# Fitting a minibinder to the core-binding domain of XerC

How do you cover a protein surface where oily side chains and aromatic rings lie right beside arginines? Nonpolar groups favor burial, while charges need water or a partner. That is our problem on the core-binding domain of the tyrosine recombinase XerC from Staphylococcus aureus.

Here is the target: MNHIQDAFLNTLKVERNFSEHTLKSYQDDLIQFNQFLEQEHLELNTFEYRDARNYLSYLYSNHLKRTSVSRKISTLRTFYEYWM

And here is our starting minibinder, 94 residues long: QSPPNAEKILKDLRKIRRELIKKQYKIDMGEEEEEDEDEDEDEDEDEEEDLSTLKGYVKYLKEKAKGGDPKYKERLKDTEEEVKDLEEEIKEKQ

Modelled complex:
Amino acid sequence: MNHIQDAFLNTLKVERNFSEHTLKSYQDDLIQFNQFLEQEHLELNTFEYRDARNYLSYLYSNHLKRTSVSRKISTLRTFYEYWM
Amino acid sequence: QSPPNAEKILKDLRKIRRELIKKQYKIDMGEEEEEDEDEDEDEDEDEEEDLSTLKGYVKYLKEKAKGGDPKYKERLKDTEEEVKDLEEEIKEKQ
Repeated sequence: MNHIQDAFLNTLKVERNFSEHTLKSYQDDLIQFNQFLEQEHLELNTFEYRDARNYLSYLYSNHLKRTSVSRKISTLRTFYEYWM
Repeated sequence: QSPPNAEKILKDLRKIRRELIKKQYKIDMGEEEEEDEDEDEDEDEDEEEDLSTLKGYVKYLKEKAKGGDPKYKERLKDTEEEVKDLEEEIKEKQ
């Protein structure tokens, strides 16, 4: 887990008072995203639109439903908003 | 600190989420099938038309969620969040 991702999760825990179940969901989403980045030799800061489209295909190949994919995209959006 | 193209990354992620939600709406209405390919439709989308579409889906989901089915409640929450985000994006451009 990247240090900025750890800081993001800690902010959700201490500042947003998210439940442990909700925090686990965000953590699992970031872990899966990191697996994709490693497989594709991508970095958090060089991620582009085509990489996001490839991430969708990656998630569907792992048999995720569209609504689950949508939620995982929302996690990434929240993370990048935090990083900004 | 932040990525050099953070604003573009966020815009792209919002676009993708809207596409996924709009596709689910078409599937729920019987206009498309689950197996149909998600397509990158329009890079320069009509945000006002998208907003109207998403608001229509919110209305549909509110009716379906009355039965207590958690999948419709989840979809309703997700769609309402996207409506709010899109409204803010439109305001920022005015």

Every structure and binding outcome here is a prediction, with no affinity measurement behind it. We compare each mutant with the incumbent, the best design so far, and carry its mutations forward only if it takes over.

## D12W/E19Y

We begin in the binder's first helix, where Asp12 rests against target Tyr49 and Glu19 forms a salt bridge with target Arg53. Bearing D12W/E19Y, the binder is predicted to bind less strongly. Trp12 hydrogen-bonds to target Tyr49 and reaches Ala52 and Arg53, but Tyr19 finds no lasting partner. Losing the bridge may outweigh the added packing, though we cannot separate the mutations.

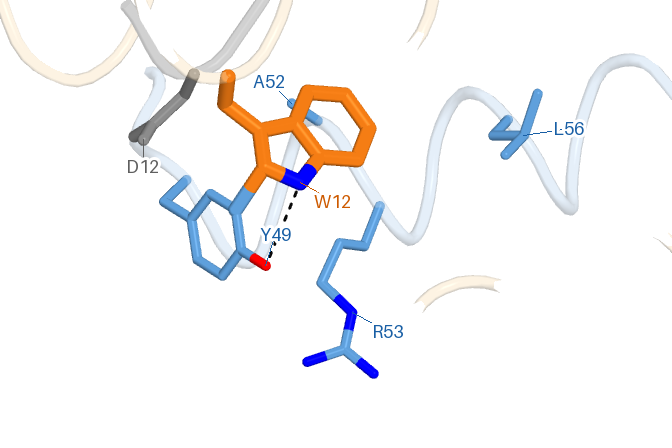
D12W, with the old side chain gray, the new one orange, and target Tyr49, Ala52, Arg53 and Leu56 blue. Only one of the repeated predictions is pictured each time, with dashes for its possible hydrogen bonds; some don't hold up in repeat predictions, and the text doesn't count them.

## E34D

In the binder's acidic loop, Glu34 pairs with target Arg66. According to the structural model, E34D leaves binding essentially unaffected. Aspartate makes the same salt bridge, so the loop can probably accommodate a shorter reach.

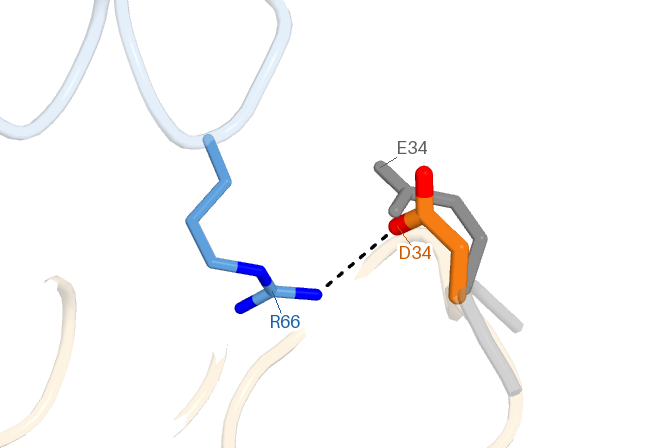
E34D beside target Arg66.

## D12S

Now serine replaces binder Asp12, which lies against target Tyr49. The predicted status of D12S: affinity retained. Serine touches the same tyrosine, suggesting that this contact needs no negative charge. The starting design remains our incumbent.

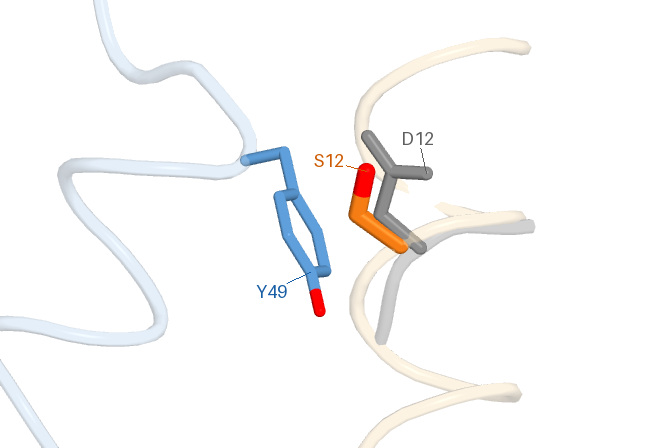
D12S beside target Tyr49.

## L10M/D12M

Binder Leu10 sits among target Arg77, Tyr80, Glu81 and Met84, while binder Asp12 meets target Tyr49. The L10M/D12M mutant gains slightly in predicted affinity and becomes the incumbent. Met10 keeps leucine's neighbors, and Met12 spreads across target Phe47, Glu48, Tyr49 and Ala52. Flexible methionines may mold to this surface, but either could be responsible.

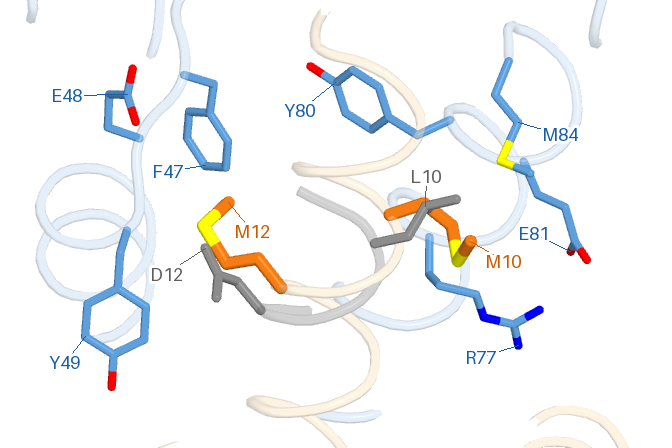
L10M/D12M with target Phe47, Glu48, Tyr49, Arg77, Tyr80, Glu81 and Met84.

## S2N/E7K/M10L

Binder Ser2, Glu7 and Met10 all touch target Met84, with Ser2 also against target Trp83. Following S2N/E7K/M10L, we expect the binder to hold less tightly. Asn2 only grazes the target, Lys7 still meets Met84, and Leu10 lacks methionine's contact with target Tyr80. Looser packing around the start of the helix is one possible cause.

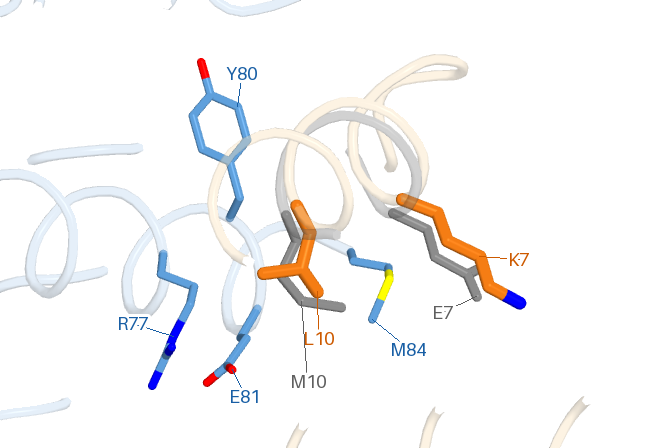
E7K/M10L with target Arg77, Tyr80, Glu81 and Met84.

## S2K/L20M/K23I

Farther along the helix, binder Leu20 nestles among target Leu56, Arg66, Val69 and Ser70, and binder Lys23 leans on that arginine. Both change here, along with Ser2 beside target Trp83 and Met84. Bearing S2K/L20M/K23I, the binder is predicted to bind far less strongly. It cannot be placed reliably on the target, so we have no new contacts to interpret and cannot single out a culprit.

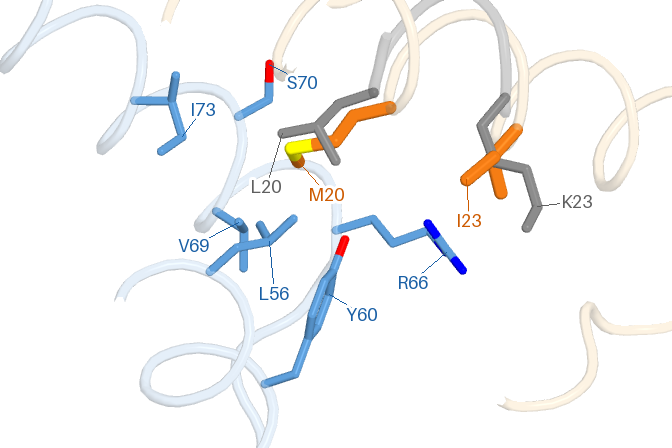
L20M/K23I with target Leu56, Tyr60, Arg66, Val69, Ser70 and Ile73.

## I9G/L20V

Here two binder side chains shrink: Ile9, against target Asn45, Phe47 and Tyr80, and Leu20, in the patch we just saw. According to the model, I9G/L20V decreases binding. Gly9 merely skims the surface, and Val20 retains only target Arg66. Both remove nonpolar bulk, and glycine may also destabilize the helix.

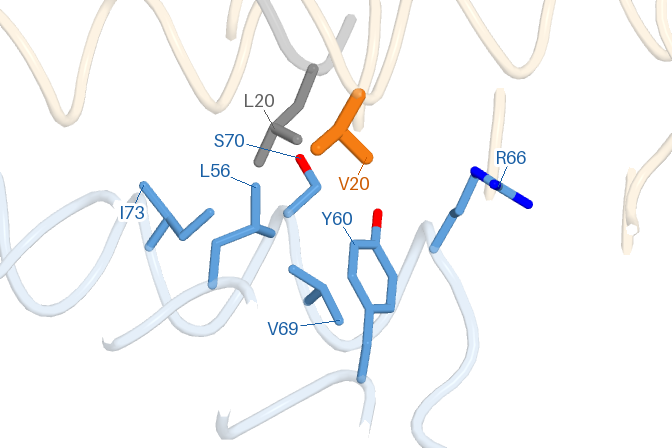
L20V with target Leu56, Tyr60, Arg66, Val69, Ser70 and Ile73.

## S52E

Ser52, in the binder's second helix, has no persistent contact with the target. For S52E, the computed affinity stays about level with the incumbent's. Glutamate finds no partner either, so its charge presumably stays in water.

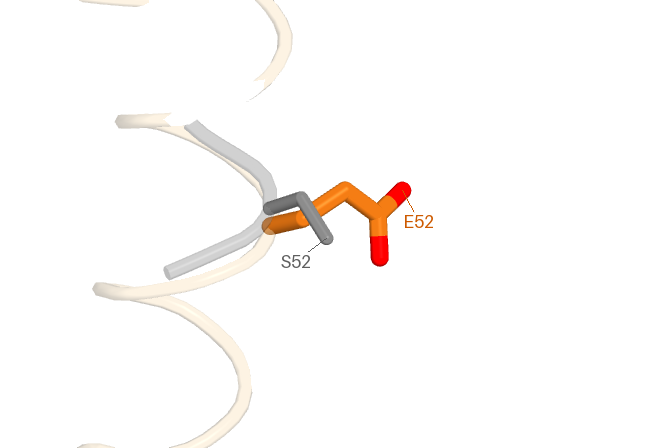
S52E, with no target residue near enough to draw.

## S2Y/E74L/D78S

In the binder's third helix, Glu74 brushes target Thr67 and Ser68, and Asp78 hydrogen-bonds to target Ser70. Binder Ser2 again starts against target Trp83 and Met84. The S2Y/E74L/D78S mutant loses predicted affinity. None of the replacements engages the target consistently, so the likely cost is contacts given up at these positions.

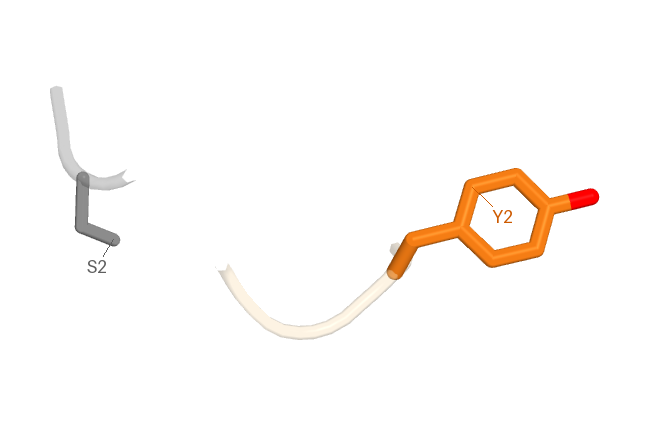
S2Y, with the old binder laid onto the new pose and no target residue near enough to draw.

## M12D

Binder Met12 covers target Phe47, Glu48, Tyr49 and Ala52. What happens when aspartate returns? Following M12D, the binder is expected to bind slightly more tightly, giving us a new incumbent. Asp12 touches only target Tyr49, so local packing does not explain the gain. Notice that L10M is now the sole difference from the start, which suggests that the earlier gain did not need Met12.

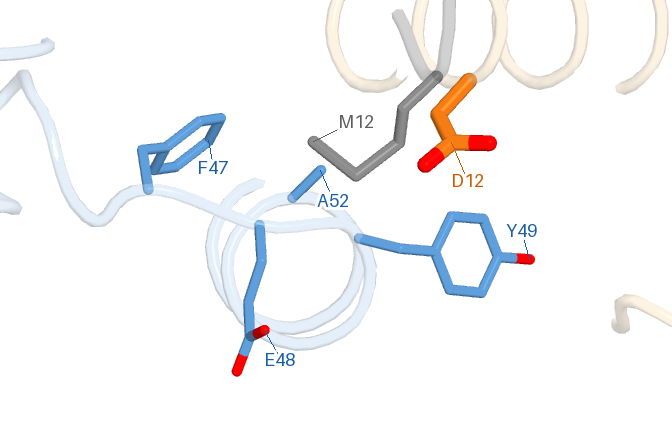
M12D with target Phe47, Glu48, Tyr49 and Ala52.

## I27Y

Late in the first helix, binder Ile27 makes glancing contact with target Arg66. Bearing I27Y, the binder is modelled as binding less strongly. Tyrosine engages that arginine no better. Elsewhere, contacts both form and break, including the loss of binder Arg17's hydrogen bond to target Ser70, but no clear cause emerges.

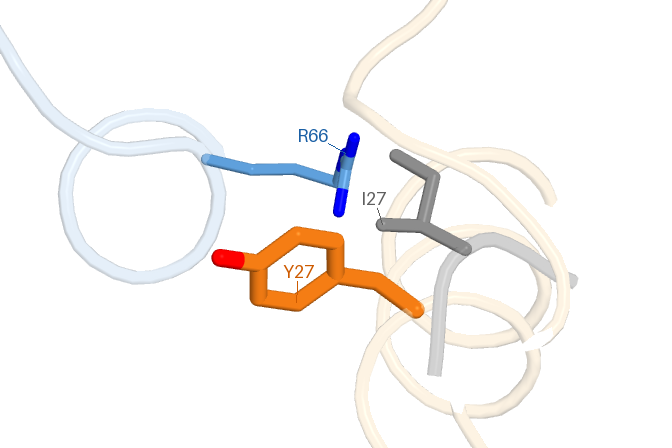
I27Y beside target Arg66.

## I9T/M10L

In the incumbent, Ile9 lies against target Phe47 and Tyr80, and Met10 against target Glu81 and Met84. According to the model, I9T/M10L decreases binding. Thr9 hydrogen-bonds to the backbone of target Phe47, and Leu10 adds contact with target Arg77. However, binder Asn5 loses its own bond to Phe47, and the binder's amino terminus sheds some packing, so the exchange may be a net cost.

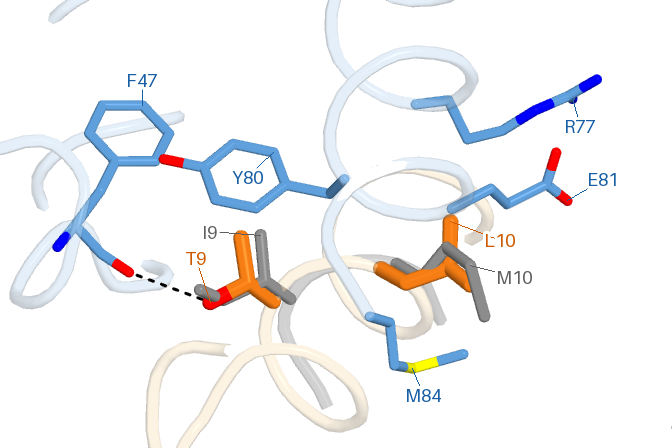
I9T/M10L with target Phe47, Arg77, Tyr80, Glu81 and Met84.

## Q1N

At the binder's very tip, Gln1 makes a backbone hydrogen bond to target Trp83. The predicted status of Q1N: affinity about that of the incumbent. Asn1 only brushes target Asn45 and Trp83, so the terminal bond may be worth little, or be offset by contacts elsewhere.

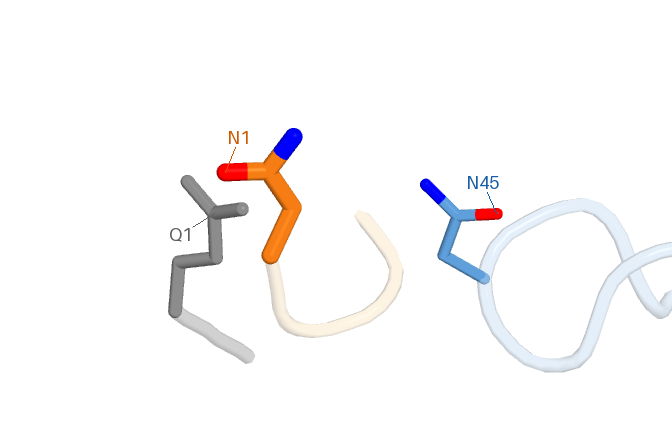
Q1N beside target Asn45.

## I9T/M10L/E19Q

Binder Ile9, on target Phe47 and Tyr80, and Met10, on target Glu81 and Met84, change again, joined by Glu19, the salt-bridge partner of target Arg53. The I9T/M10L/E19Q mutant gains predicted affinity and takes over as incumbent. Thr9 again bonds to the Phe47 backbone, while Gln19 hydrogen-bonds to both target Tyr49 and Arg53 and lies against the tyrosine.

Compare this with I9T/M10L, and you isolate E19Q as the decisive difference in this background. Why might giving up a salt bridge help? An amide both donates and accepts hydrogen bonds and is cheaper to take out of water than a carboxylate, which may suit a spot shared by tyrosine and arginine.

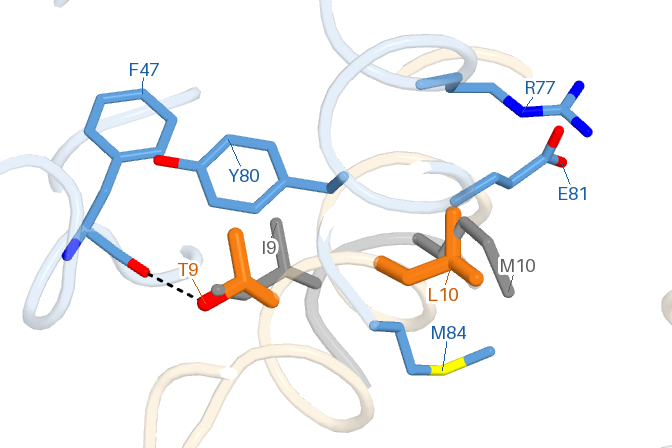
The I9T/M10L portion of this mutant, with target Phe47, Arg77, Tyr80, Glu81 and Met84.

## P3N

Just before the first helix, binder Pro3 touches target Asn45 and Trp83. Following P3N, the binder is predicted to bind more tightly, and we carry the mutation forward. Asn3 keeps both neighbors and adds a hydrogen bond between its backbone and that of Trp83. Proline restricts the chain and lacks an amide hydrogen, so removing it plausibly permits this pairing.

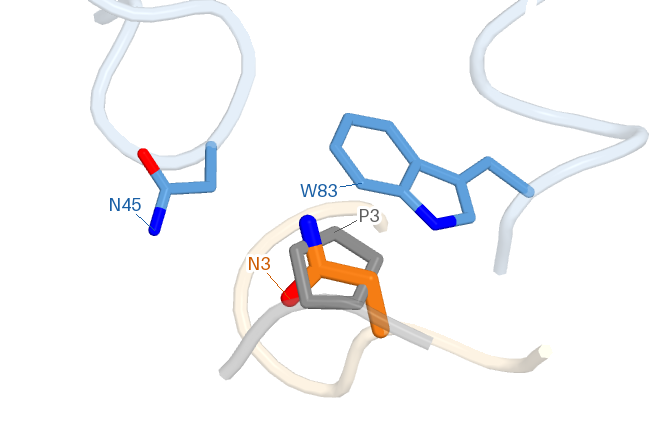
P3N with target Asn45 and Trp83.

## R17M

Binder Arg17 hydrogen-bonds to target Ser74 and lies against target Arg77, another positive charge. Bearing R17M, the binder has about the same computed binding strength, and the incumbent stays. Met17 settles against target Ile73 and Arg77. Relief from repulsion and new packing may just balance the lost hydrogen bond.

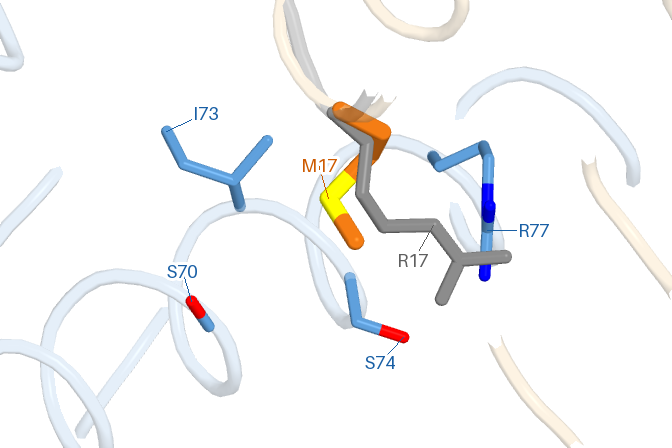
R17M with target Ser70, Ile73, Ser74 and Arg77.

## S2K

Binder Ser2 now only grazes target Trp83 and Met84. According to the model, S2K leaves binding much as it was. Lysine scarcely reaches Met84 and probably remains in water. This hints that the earlier collapse of S2K/L20M/K23I came from its other mutations, although the background has since changed.

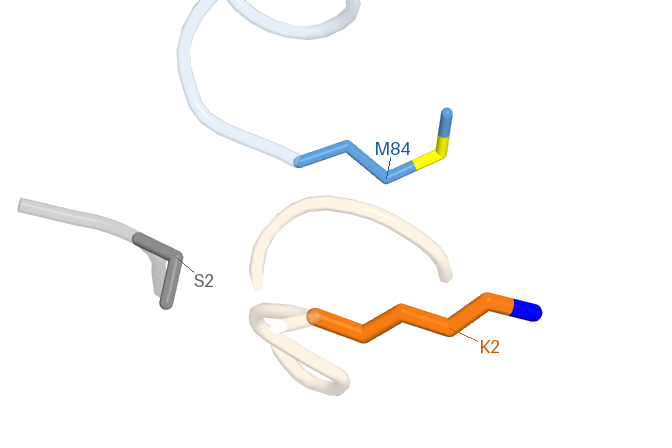
S2K beside target Met84, with the old binder laid onto the new pose.

## A6I/D12L/I27S

Binder Ala6 sits against target Trp83 and Met84, and binder Ile27 against target Arg66. Binder Asp12 touches target Glu48 and Tyr49, hydrogen-bonding to the latter's backbone. The predicted status of A6I/D12L/I27S: affinity greatly diminished. Ile6 adds contact with target Tyr80, Leu12 cannot make the hydrogen bond, and Ser27 nearly lets go of Arg66. Crowding at position 6 could compound those losses, but we cannot apportion the blame.

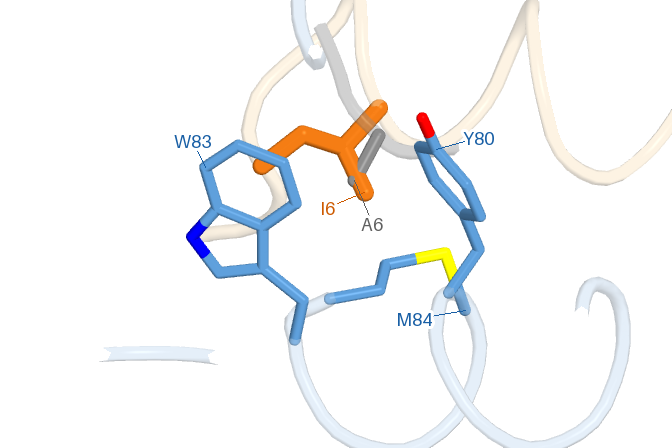
A6I with target Tyr80, Trp83 and Met84.

## What this target wants

Our best design is the incumbent established by P3N. It differs from the start by P3N/I9T/E19Q and is predicted to bind far better, with a confidently modelled interface.

Here is its sequence: QSNPNAEKTLKDLRKIRRQLIKKQYKIDMGEEEEEDEDEDEDEDEDEEEDLSTLKGYVKYLKEKAKGGDPKYKERLKDTEEEVKDLEEEIKEKQ

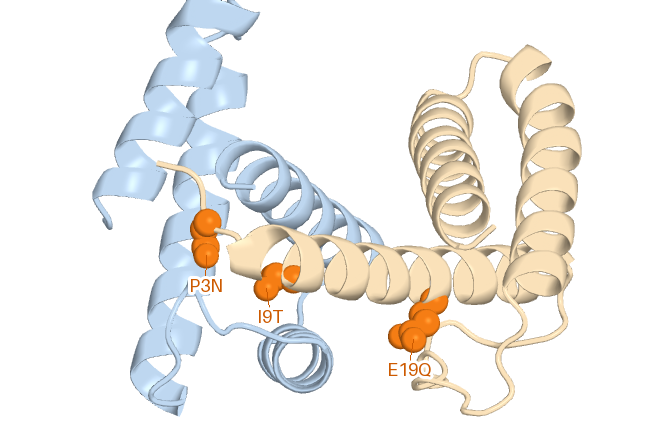
The whole final complex, with the target pale blue, the binder pale orange, and side chains that differ from the start as orange spheres.

So what do the predictions favor? The binder's first helix carries the interface, laying Leu10, Leu13, Ile16 and Leu20 along a target surface that includes Leu56, Ile73, Leu76, Tyr80 and Met84. Methionine also serves at position 10, while the case for positions 13 and 16 rests on contacts alone. Acidic residues in the binder's long loop and third helix complement target Arg50, Arg53, Arg66 and Arg77.

Around that nonpolar stripe, the predictions favor well-placed hydrogen bonds. The clearest cases are binder Gln19, linking target Tyr49 and Arg53, and binder Asn3, pairing backbones with target Trp83. Small polar residues fit binder positions 9 and 12, though Thr9 never shows a benefit by itself. Binder positions 1, 2, 17, 34 and 52 each tolerate the single mutation we see there.

Finally, the predictions discourage tyrosine at binder position 27. With less certainty, because the mutations come in groups, they also discourage enlarging Ala6, stripping position 9 to glycine, or replacing Leu20. They favor preserving the nonpolar core and matching the polar groups at its edge over simply adding bulk.